# Mutating an antibody Fv against a bacterial Fe2OG dioxygenase domain-containing protein

The target is a bacterial Fe2OG dioxygenase domain-containing protein.

Target sequence: MYYLMGISLEEKIKKNFNLENSFDQVIINEYEPGQGISNHIDCVSCFEDIIISVSLLSSCVMQFSKDREQQEILLQPRSLLLLSGEARYHWKHGIKAVKNDKWSDTIIPRKRRISITFRKIKE

Starting Fv, with heavy chain (HC) and light chain (LC) each numbered sequentially: VH: QVQLVQSGAEVKKPGSSVKVSCKASGYNFNTYYINWVRQAPGQGLEWMGRIYPLVGFTDYNGKFKGRVTITADKSTSTAYMELSSLRSEDTAVYYCARQRNSLSPFLYWGQGTLVTVSS VL: DIVMTQTPLSLPVTPGEPASISCRSSKSLLFRDGETLLYWYLQKPGQSPQLLIYQVSKRASGVPDRFSGSGSGTDFTLKISRVEAEDVGVYYCAQGDLYEATFGGGTKVEIK

Predicted starting complex, target first:
Amino acid sequence: MYYLMGISLEEKIKKNFNLENSFDQVIINEYEPGQGISNHIDCVSCFEDIIISVSLLSSCVMQFSKDREQQEILLQPRSLLLLSGEARYHWKHGIKAVKNDKWSDTIIPRKRRISITFRKIKE
Amino acid sequence: QVQLVQSGAEVKKPGSSVKVSCKASGYNFNTYYINWVRQAPGQGLEWMGRIYPLVGFTDYNGKFKGRVTITADKSTSTAYMELSSLRSEDTAVYYCARQRNSLSPFLYWGQGTLVTVSS
Amino acid sequence: DIVMTQTPLSLPVTPGEPASISCRSSKSLLFRDGETLLYWYLQKPGQSPQLLIYQVSKRASGVPDRFSGSGSGTDFTLKISRVEAEDVGVYYCAQGDLYEATFGGGTKVEIK
Repeated sequence: MYYLMGISLEEKIKKNFNLENSFDQVIINEYEPGQGISNHIDCVSCFEDIIISVSLLSSCVMQFSKDREQQEILLQPRSLLLLSGEARYHWKHGIKAVKNDKWSDTIIPRKRRISITFRKIKE
Repeated sequence: QVQLVQSGAEVKKPGSSVKVSCKASGYNFNTYYINWVRQAPGQGLEWMGRIYPLVGFTDYNGKFKGRVTITADKSTSTAYMELSSLRSEDTAVYYCARQRNSLSPFLYWGQGTLVTVSS
Repeated sequence: DIVMTQTPLSLPVTPGEPASISCRSSKSLLFRDGETLLYWYLQKPGQSPQLLIYQVSKRASGVPDRFSGSGSGTDFTLKISRVEAEDVGVYYCAQGDLYEATFGGGTKVEIK
């Protein structure tokens, strides 16, 4: 069982995924400091297995929760998060509505962040 | 029209390897799983593993882990299954099958490839 | 690992009569509310397998309504209300989850 977490994305990797031809929905979200999104699972009946989210401009900490378990991932700018398997179907994901993230022993101020989410619509 | 066309029959000696191809057409190869299923003579279906070609993720039946390698070539829309250290018990028809997502059935199947392992 | 057990292994039938095939899994196949990932395939002589039933009871396109699936949890049944000569072959139940797929051992349906 696997899910892929955010990685630094090079232009070659983005082109190799053929994102614009392999997916049929693109959602662009902008987050200012203090903005977030509630923990959720992307619509299971709406979208196929693989969801890809590209982070631009700034970083944020994304929360993952399942029952009483919690995990965090630092989404760095120019990184790609791929959700599949357990992470796609059983772990809720979200971003806290805060102005600063705590990551390890570091406080990271939130800045304007853009995410680009690619999904394939179920037939 | 979705098609999966497999490579031809092979005769192999014990201890060698075989690589079966499955060429897909009529759909976007990158975003559908290709599963490999084998069937020994007179026996049932046995799932070997699968690949998601877009990123190359694989899942394997633990029975075959270490002997099976599944790959995909996105530029030719072709999936491959390589089985190493062949034994006579590996004599079977090997099928590829397309799966839309992990919650879906195997709707389209290749024609099968007979691999015979004999000394 | 999930084990899929089918009974019977062989099922001789007279054309026009009903047939019933049982499949039992070693653990629940319930994925989410309303979704149970249980499939039925038919392999006619000399052919590749073909999908008959998905999600326990949903017929694939082109499958006659004499085929019906039922069950829940770990116990499932495929019924053929009136067997026809073209229904001869080996029937497999199968499960698929996020990690793997597993087939039952098969049930050979043949004409008496």

All structures and binding effects here are computed rather than measured, so they could be mistaken.

## HC p.Leu54Ser

Is HC p.Leu54Ser likely to harm binding? No, it is predicted to help. In CDR-H2, leucine rests against target Phe17 and Phe23, whereas serine hydrogen-bonds to target Ser22. A small polar side chain seems to suit this spot, although contacts also shift elsewhere. The mutant becomes the parent sequence.

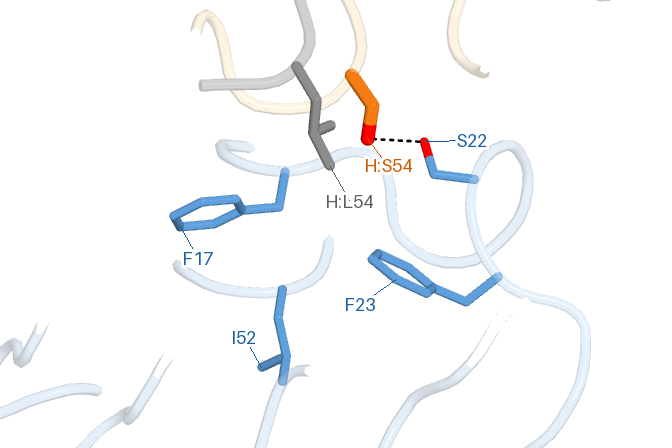
HC p.Leu54Ser, with the old side chain gray, the new one orange, and target Phe17, Ser22, Phe23 and Ile52 blue. Each close-up shows one of several predicted models, with close polar atoms joined by dashes; the text follows the consensus of the predictions, so the two can differ.

## HC p.Ser102Asn

Is the binder weaker or stronger with HC p.Ser102Asn? Weaker, by prediction. This CDR-H3 serine hydrogen-bonds to target Asp49 through both backbone and side chain. Asparagine keeps the backbone bond but otherwise only leans on Asp49, and HC Tyr33 stops packing there. The looser hold on the aspartate may explain the decline, and the parent sequence stays.

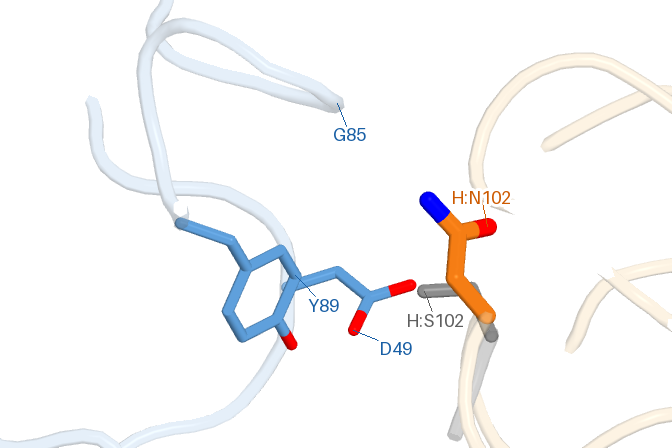
HC p.Ser102Asn beside target Asp49, Gly85 and Tyr89.

## HC p.Asn101Ser

Were the binder to carry HC p.Asn101Ser, how would it fare? Likely worse than the parent sequence. The CDR-H3 asparagine hydrogen-bonds to target Glu48, while serine, perhaps too short to reach, settles against target Asp49. New bonds from HC Asn30 to target Ser22 and from HC Thr31 to target Lys120 apparently cannot compensate. Asparagine is retained.

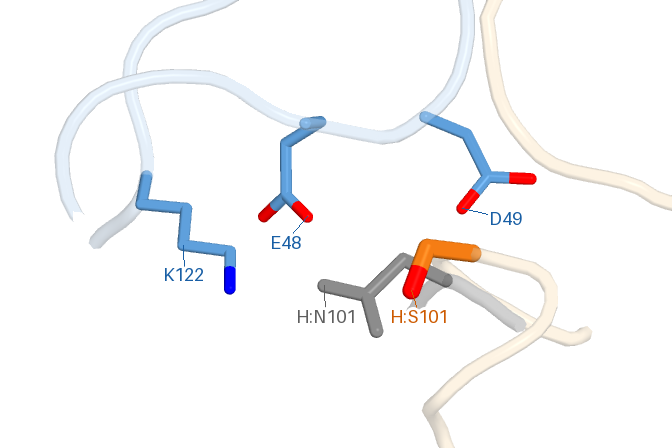
HC p.Asn101Ser with target Glu48, Asp49 and Lys122.

## LC p.Tyr99Thr

Is LC p.Tyr99Thr deleterious to binding? No, it is computed to be about neutral. In CDR-L3, tyrosine lies against target Gly85 and Glu86 and bonds to the latter's backbone, while threonine only grazes Gly85. Added packing elsewhere, including HC Phe57 on target Ser84 and LC Phe31 on target Val44, may offset the loss. The parent sequence keeps tyrosine.

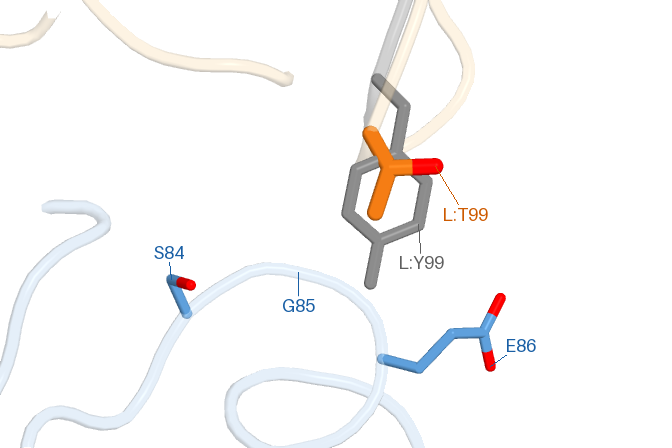
LC p.Tyr99Thr near target Ser84, Gly85 and Glu86.

## LC p.Phe31Ile

How would LC p.Phe31Ile change the interaction? It is predicted to weaken it greatly. The CDR-L1 phenylalanine sits against target Tyr89 and His90, helical residues whose rings plausibly suit a flat aromatic partner. The mutant cannot be placed reliably on the target, so its contacts are unknown. It is set aside.

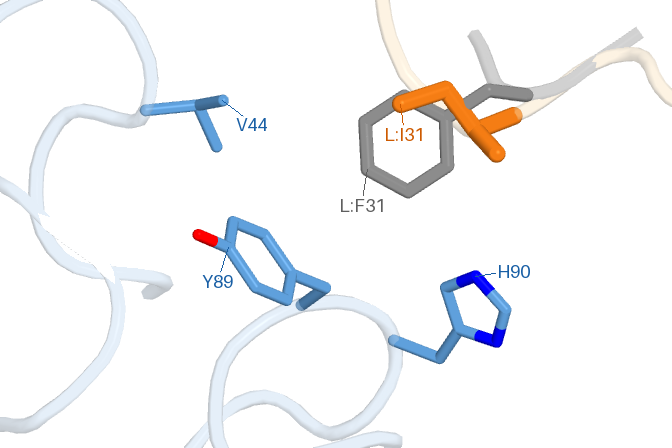
LC p.Phe31Ile with target Val44, Tyr89 and His90.

## HC p.Tyr33Trp/HC p.Ser102Asn/LC p.Leu98Val

Is binding worse or better with HC p.Tyr33Trp/HC p.Ser102Asn/LC p.Leu98Val? Better, as modelled. In CDR-H1, tryptophan preserves tyrosine's hydrogen bond and packing with target Asp49 and also reaches target Ile50. HC Asn102 now bonds to Asp49 through its side chain as well as its backbone, unlike in the single mutant. LC Val98 in CDR-L3 meets target Gly85 and Tyr89, as leucine does, while LC Tyr99 loses its contact with Gly85 and its bond to the backbone of target Glu86.

The new surroundings may accommodate asparagine better, but this mutant cannot show which mutation deserves credit. All three enter the parent sequence.

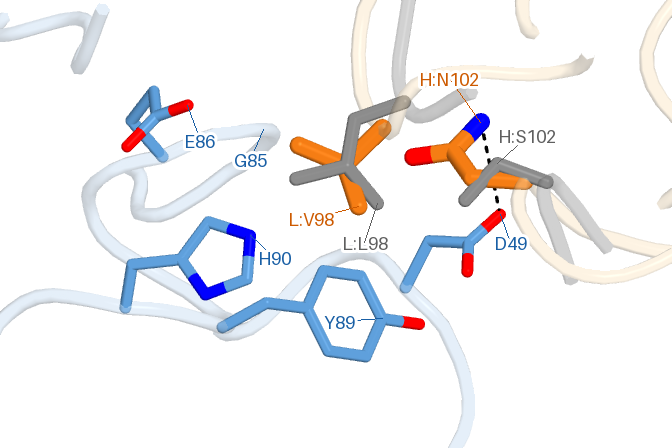
LC p.Leu98Val/HC p.Ser102Asn among target Asp49, Gly85, Glu86, Tyr89 and His90.

## HC p.Asn101Ser beside HC Asn102

Is HC p.Asn101Ser likely to be harmful in this setting? Yes, weaker binding is predicted. The hydrogen bond to target Glu48 disappears again, and serine merely brushes Glu48 and Asp49. HC Asn102 also loses its side-chain bond to target Asp49, suggesting that HC Asn101 helps position its neighbour. The mutation is dropped.

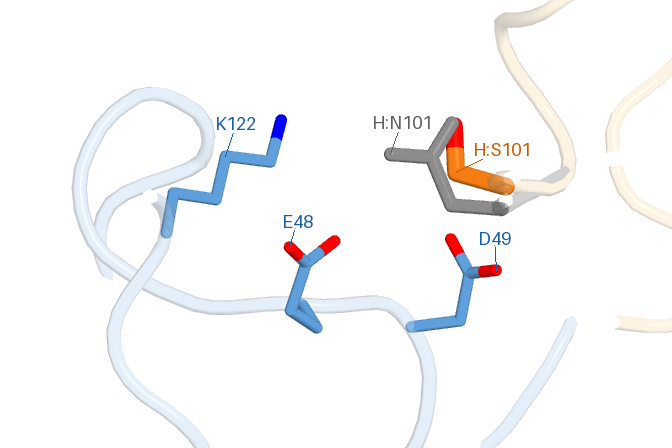
HC p.Asn101Ser alongside target Glu48, Asp49 and Lys122.

## HC p.Ser54Tyr/HC p.Leu103Tyr/LC p.Phe31Ile

Does HC p.Ser54Tyr/HC p.Leu103Tyr/LC p.Phe31Ile make a weaker or stronger binder? The prediction is far weaker. In the parent sequence, HC Ser54 bonds to target Ser22, HC Leu103 in CDR-H3 touches target Tyr89, and LC Phe31 covers target Val44, Tyr89 and His90. No trustworthy arrangement emerges for the mutant. The tyrosines might crowd the interface, but LC p.Phe31Ile is already damaging alone, so their share is unclear. None of the three is kept.

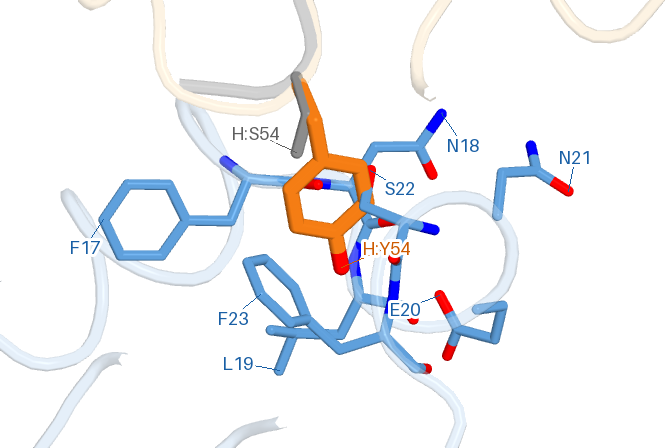
HC p.Ser54Tyr, with the mutant laid onto the earlier design's pose, near target Phe17, Asn21, Ser22 and Phe23.

## LC p.Val98Leu

With LC p.Val98Leu, how would the binder compare with the parent sequence? It is expected to fare worse. Leucine retains valine's contacts with target Gly85 and Tyr89 and adds His90, and LC Asp97 no longer sits close to the similarly charged target Glu86. Both changes look favorable, so the contacts do not explain the result. The reversal does show that valine contributes in this background, and valine stays.

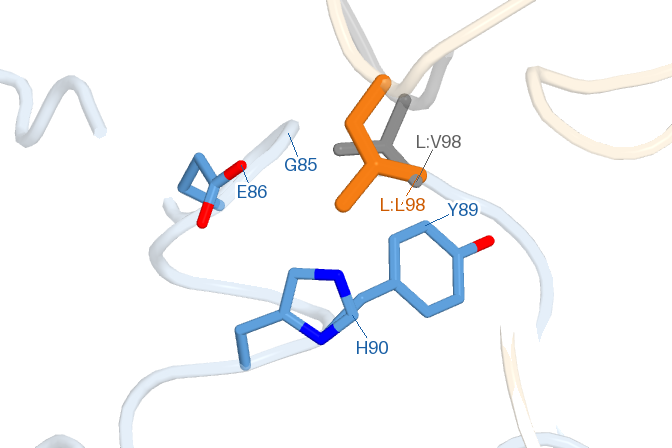
LC p.Val98Leu with target Gly85, Glu86, Tyr89 and His90.

## LC p.Tyr99Thr beside LC Val98

Is LC p.Tyr99Thr deleterious here? No, it is predicted to be advantageous. Tyrosine's packing against target Glu86 gives way to threonine's against target Gly85. HC Arg100 gains a salt bridge to target Glu123, and LC Asp97 is no longer close to Glu86. Tyrosine already lacks its hydrogen bond in this background, which may be why a formerly neutral mutation now helps. Threonine joins the parent sequence.

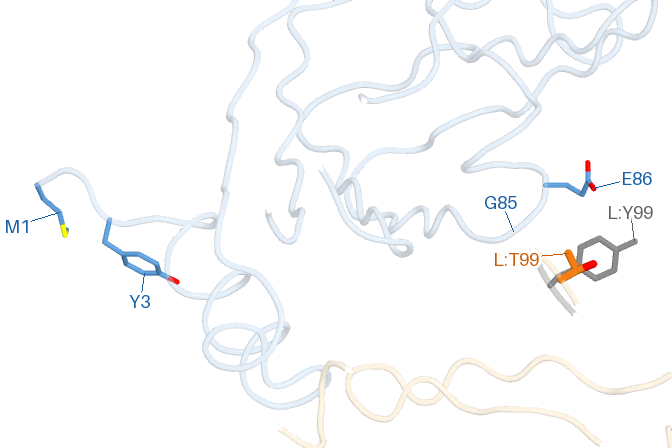
LC p.Tyr99Thr near target Met1, Tyr3, Gly85 and Glu86.

## LC p.Phe31Ile with LC Val98 and Thr99

What would LC p.Phe31Ile do to the interaction now? It would weaken it, according to the prediction. Phenylalanine spans target Val44, Tyr89 and His90, but isoleucine only skims His90, probably because its branched side chain lacks the ring's reach. HC Asn28 loses its bond to the backbone of target Asn21, the salt bridge to target Glu123 goes, and LC Asp97 again approaches target Glu86. Phenylalanine remains.

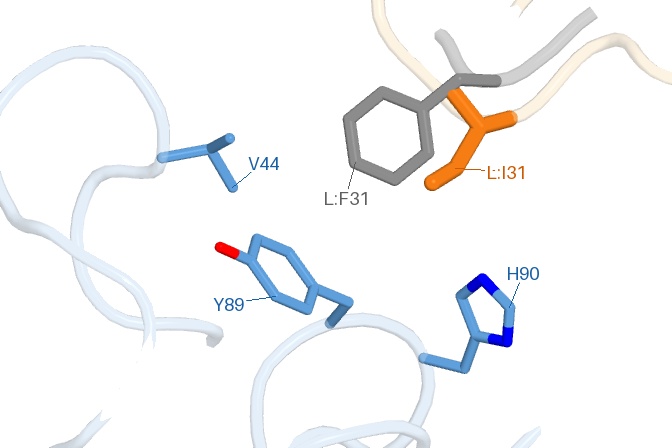
LC p.Phe31Ile beside target Val44, Tyr89 and His90.

## HC p.Asn30Ser

Is binding worse or better with HC p.Asn30Ser? Neither; it is computed to be about the same. This CDR-H1 asparagine only grazes target Asn18, Asn21 and Ser22, and serine is similarly peripheral to Asn18 and Ser22, so little seems at stake. The salt bridge from HC Arg100 to target Glu123 vanishes without evident cost, suggesting that it matters little. The parent sequence is unchanged.

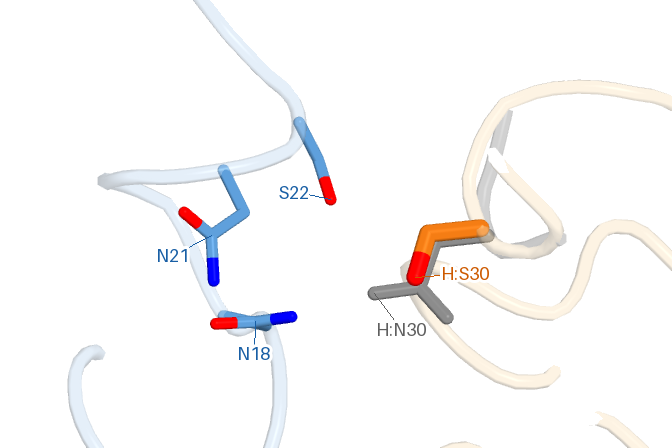
HC p.Asn30Ser with target Asn18, Asn21 and Ser22.

## LC p.Phe31Val

Is LC p.Phe31Val likely to hurt binding? Yes, it is predicted to. Valine makes no lasting contact with the target, giving up the ring's packing on target Val44, Tyr89 and His90. LC Asp97 nears target Glu86, and the bridge to target Glu123 is lost. Like isoleucine, valine is hydrophobic but apparently too short for this patch. It is not adopted.

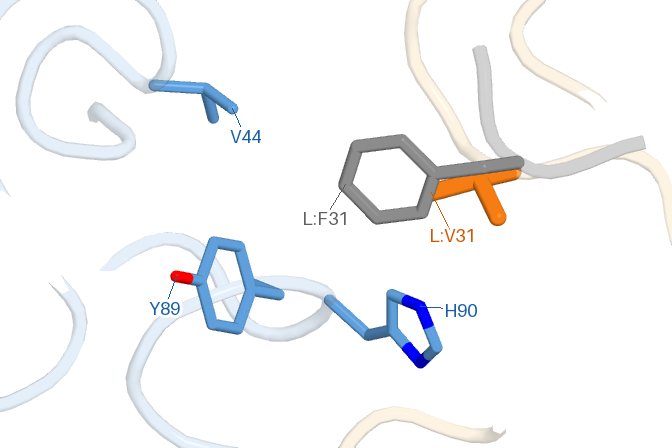
LC p.Phe31Val near target Val44, Tyr89 and His90.

## HC p.Ser54Leu

Is the binder weaker or stronger with HC p.Ser54Leu? Far weaker, as modelled. Leucine presses against target Ser22 and Phe23 but cannot replace serine's hydrogen bond to Ser22. The bridge to target Glu123 also goes, but that happens harmlessly with HC p.Asn30Ser, so the missing hydroxyl or added bulk is the likelier cause. Serine is kept.

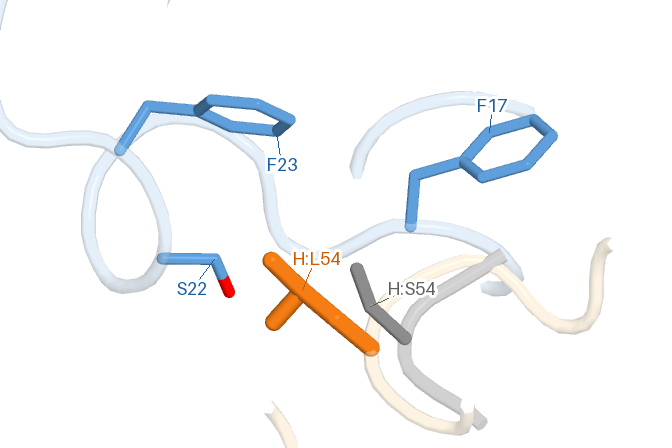
HC p.Ser54Leu with target Phe17, Ser22 and Phe23.

## What this target wants from a binder

The best design carries HC p.Tyr33Trp/p.Leu54Ser/p.Ser102Asn and LC p.Leu98Val/p.Tyr99Thr. It is predicted to bind far better than the starting Fv, with moderate confidence in the modelled interface.

Final sequence: VH: QVQLVQSGAEVKKPGSSVKVSCKASGYNFNTYWINWVRQAPGQGLEWMGRIYPSVGFTDYNGKFKGRVTITADKSTSTAYMELSSLRSEDTAVYYCARQRNNLSPFLYWGQGTLVTVSS VL: DIVMTQTPLSLPVTPGEPASISCRSSKSLLFRDGETLLYWYLQKPGQSPQLLIYQVSKRASGVPDRFSGSGSGTDFTLKISRVEAEDVGVYYCAQGDVTEATFGGGTKVEIK

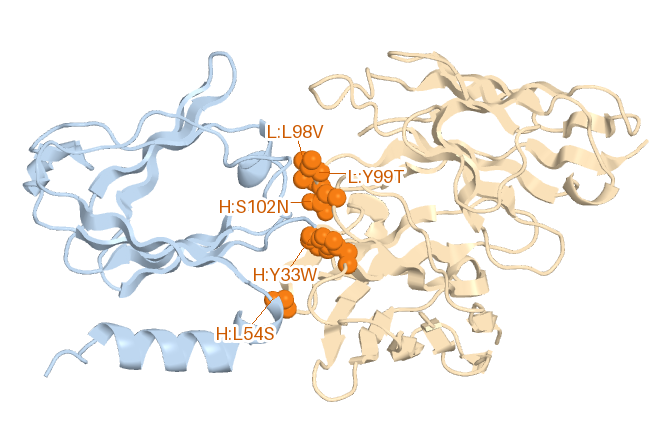
The whole final complex, with the target pale blue, the binder pale orange, and side chains that differ from the start as orange spheres.

The predictions favor polar partners for the target's acidic loop. HC Arg100 forms a salt bridge with target Glu48, HC Asn101 hydrogen-bonds to it, and HC Trp33 and Asn102 bond to target Asp49. The last two arrive in the same mutant, so neither has a proven benefit of its own, and HC p.Ser102Asn alone is unfavorable.

At target Val44, Tyr89 and His90, the predictions favor the aromatic ring of LC Phe31, with HC Leu103 also resting on Tyr89. Near target Gly85, they prefer compact side chains: LC Val98 and, once the other mutations are present, LC Thr99. Beside target Ser22, they favor a small hydroxyl-bearing residue at HC 54, while HC Val55 and Phe57 cover the hydrophobic surface around target Phe17, Phe23 and Leu82. HC 30 accepts either asparagine or serine.

The predictions argue against isoleucine or valine at LC 31, leucine at HC 54 or LC 98, and serine at HC 101.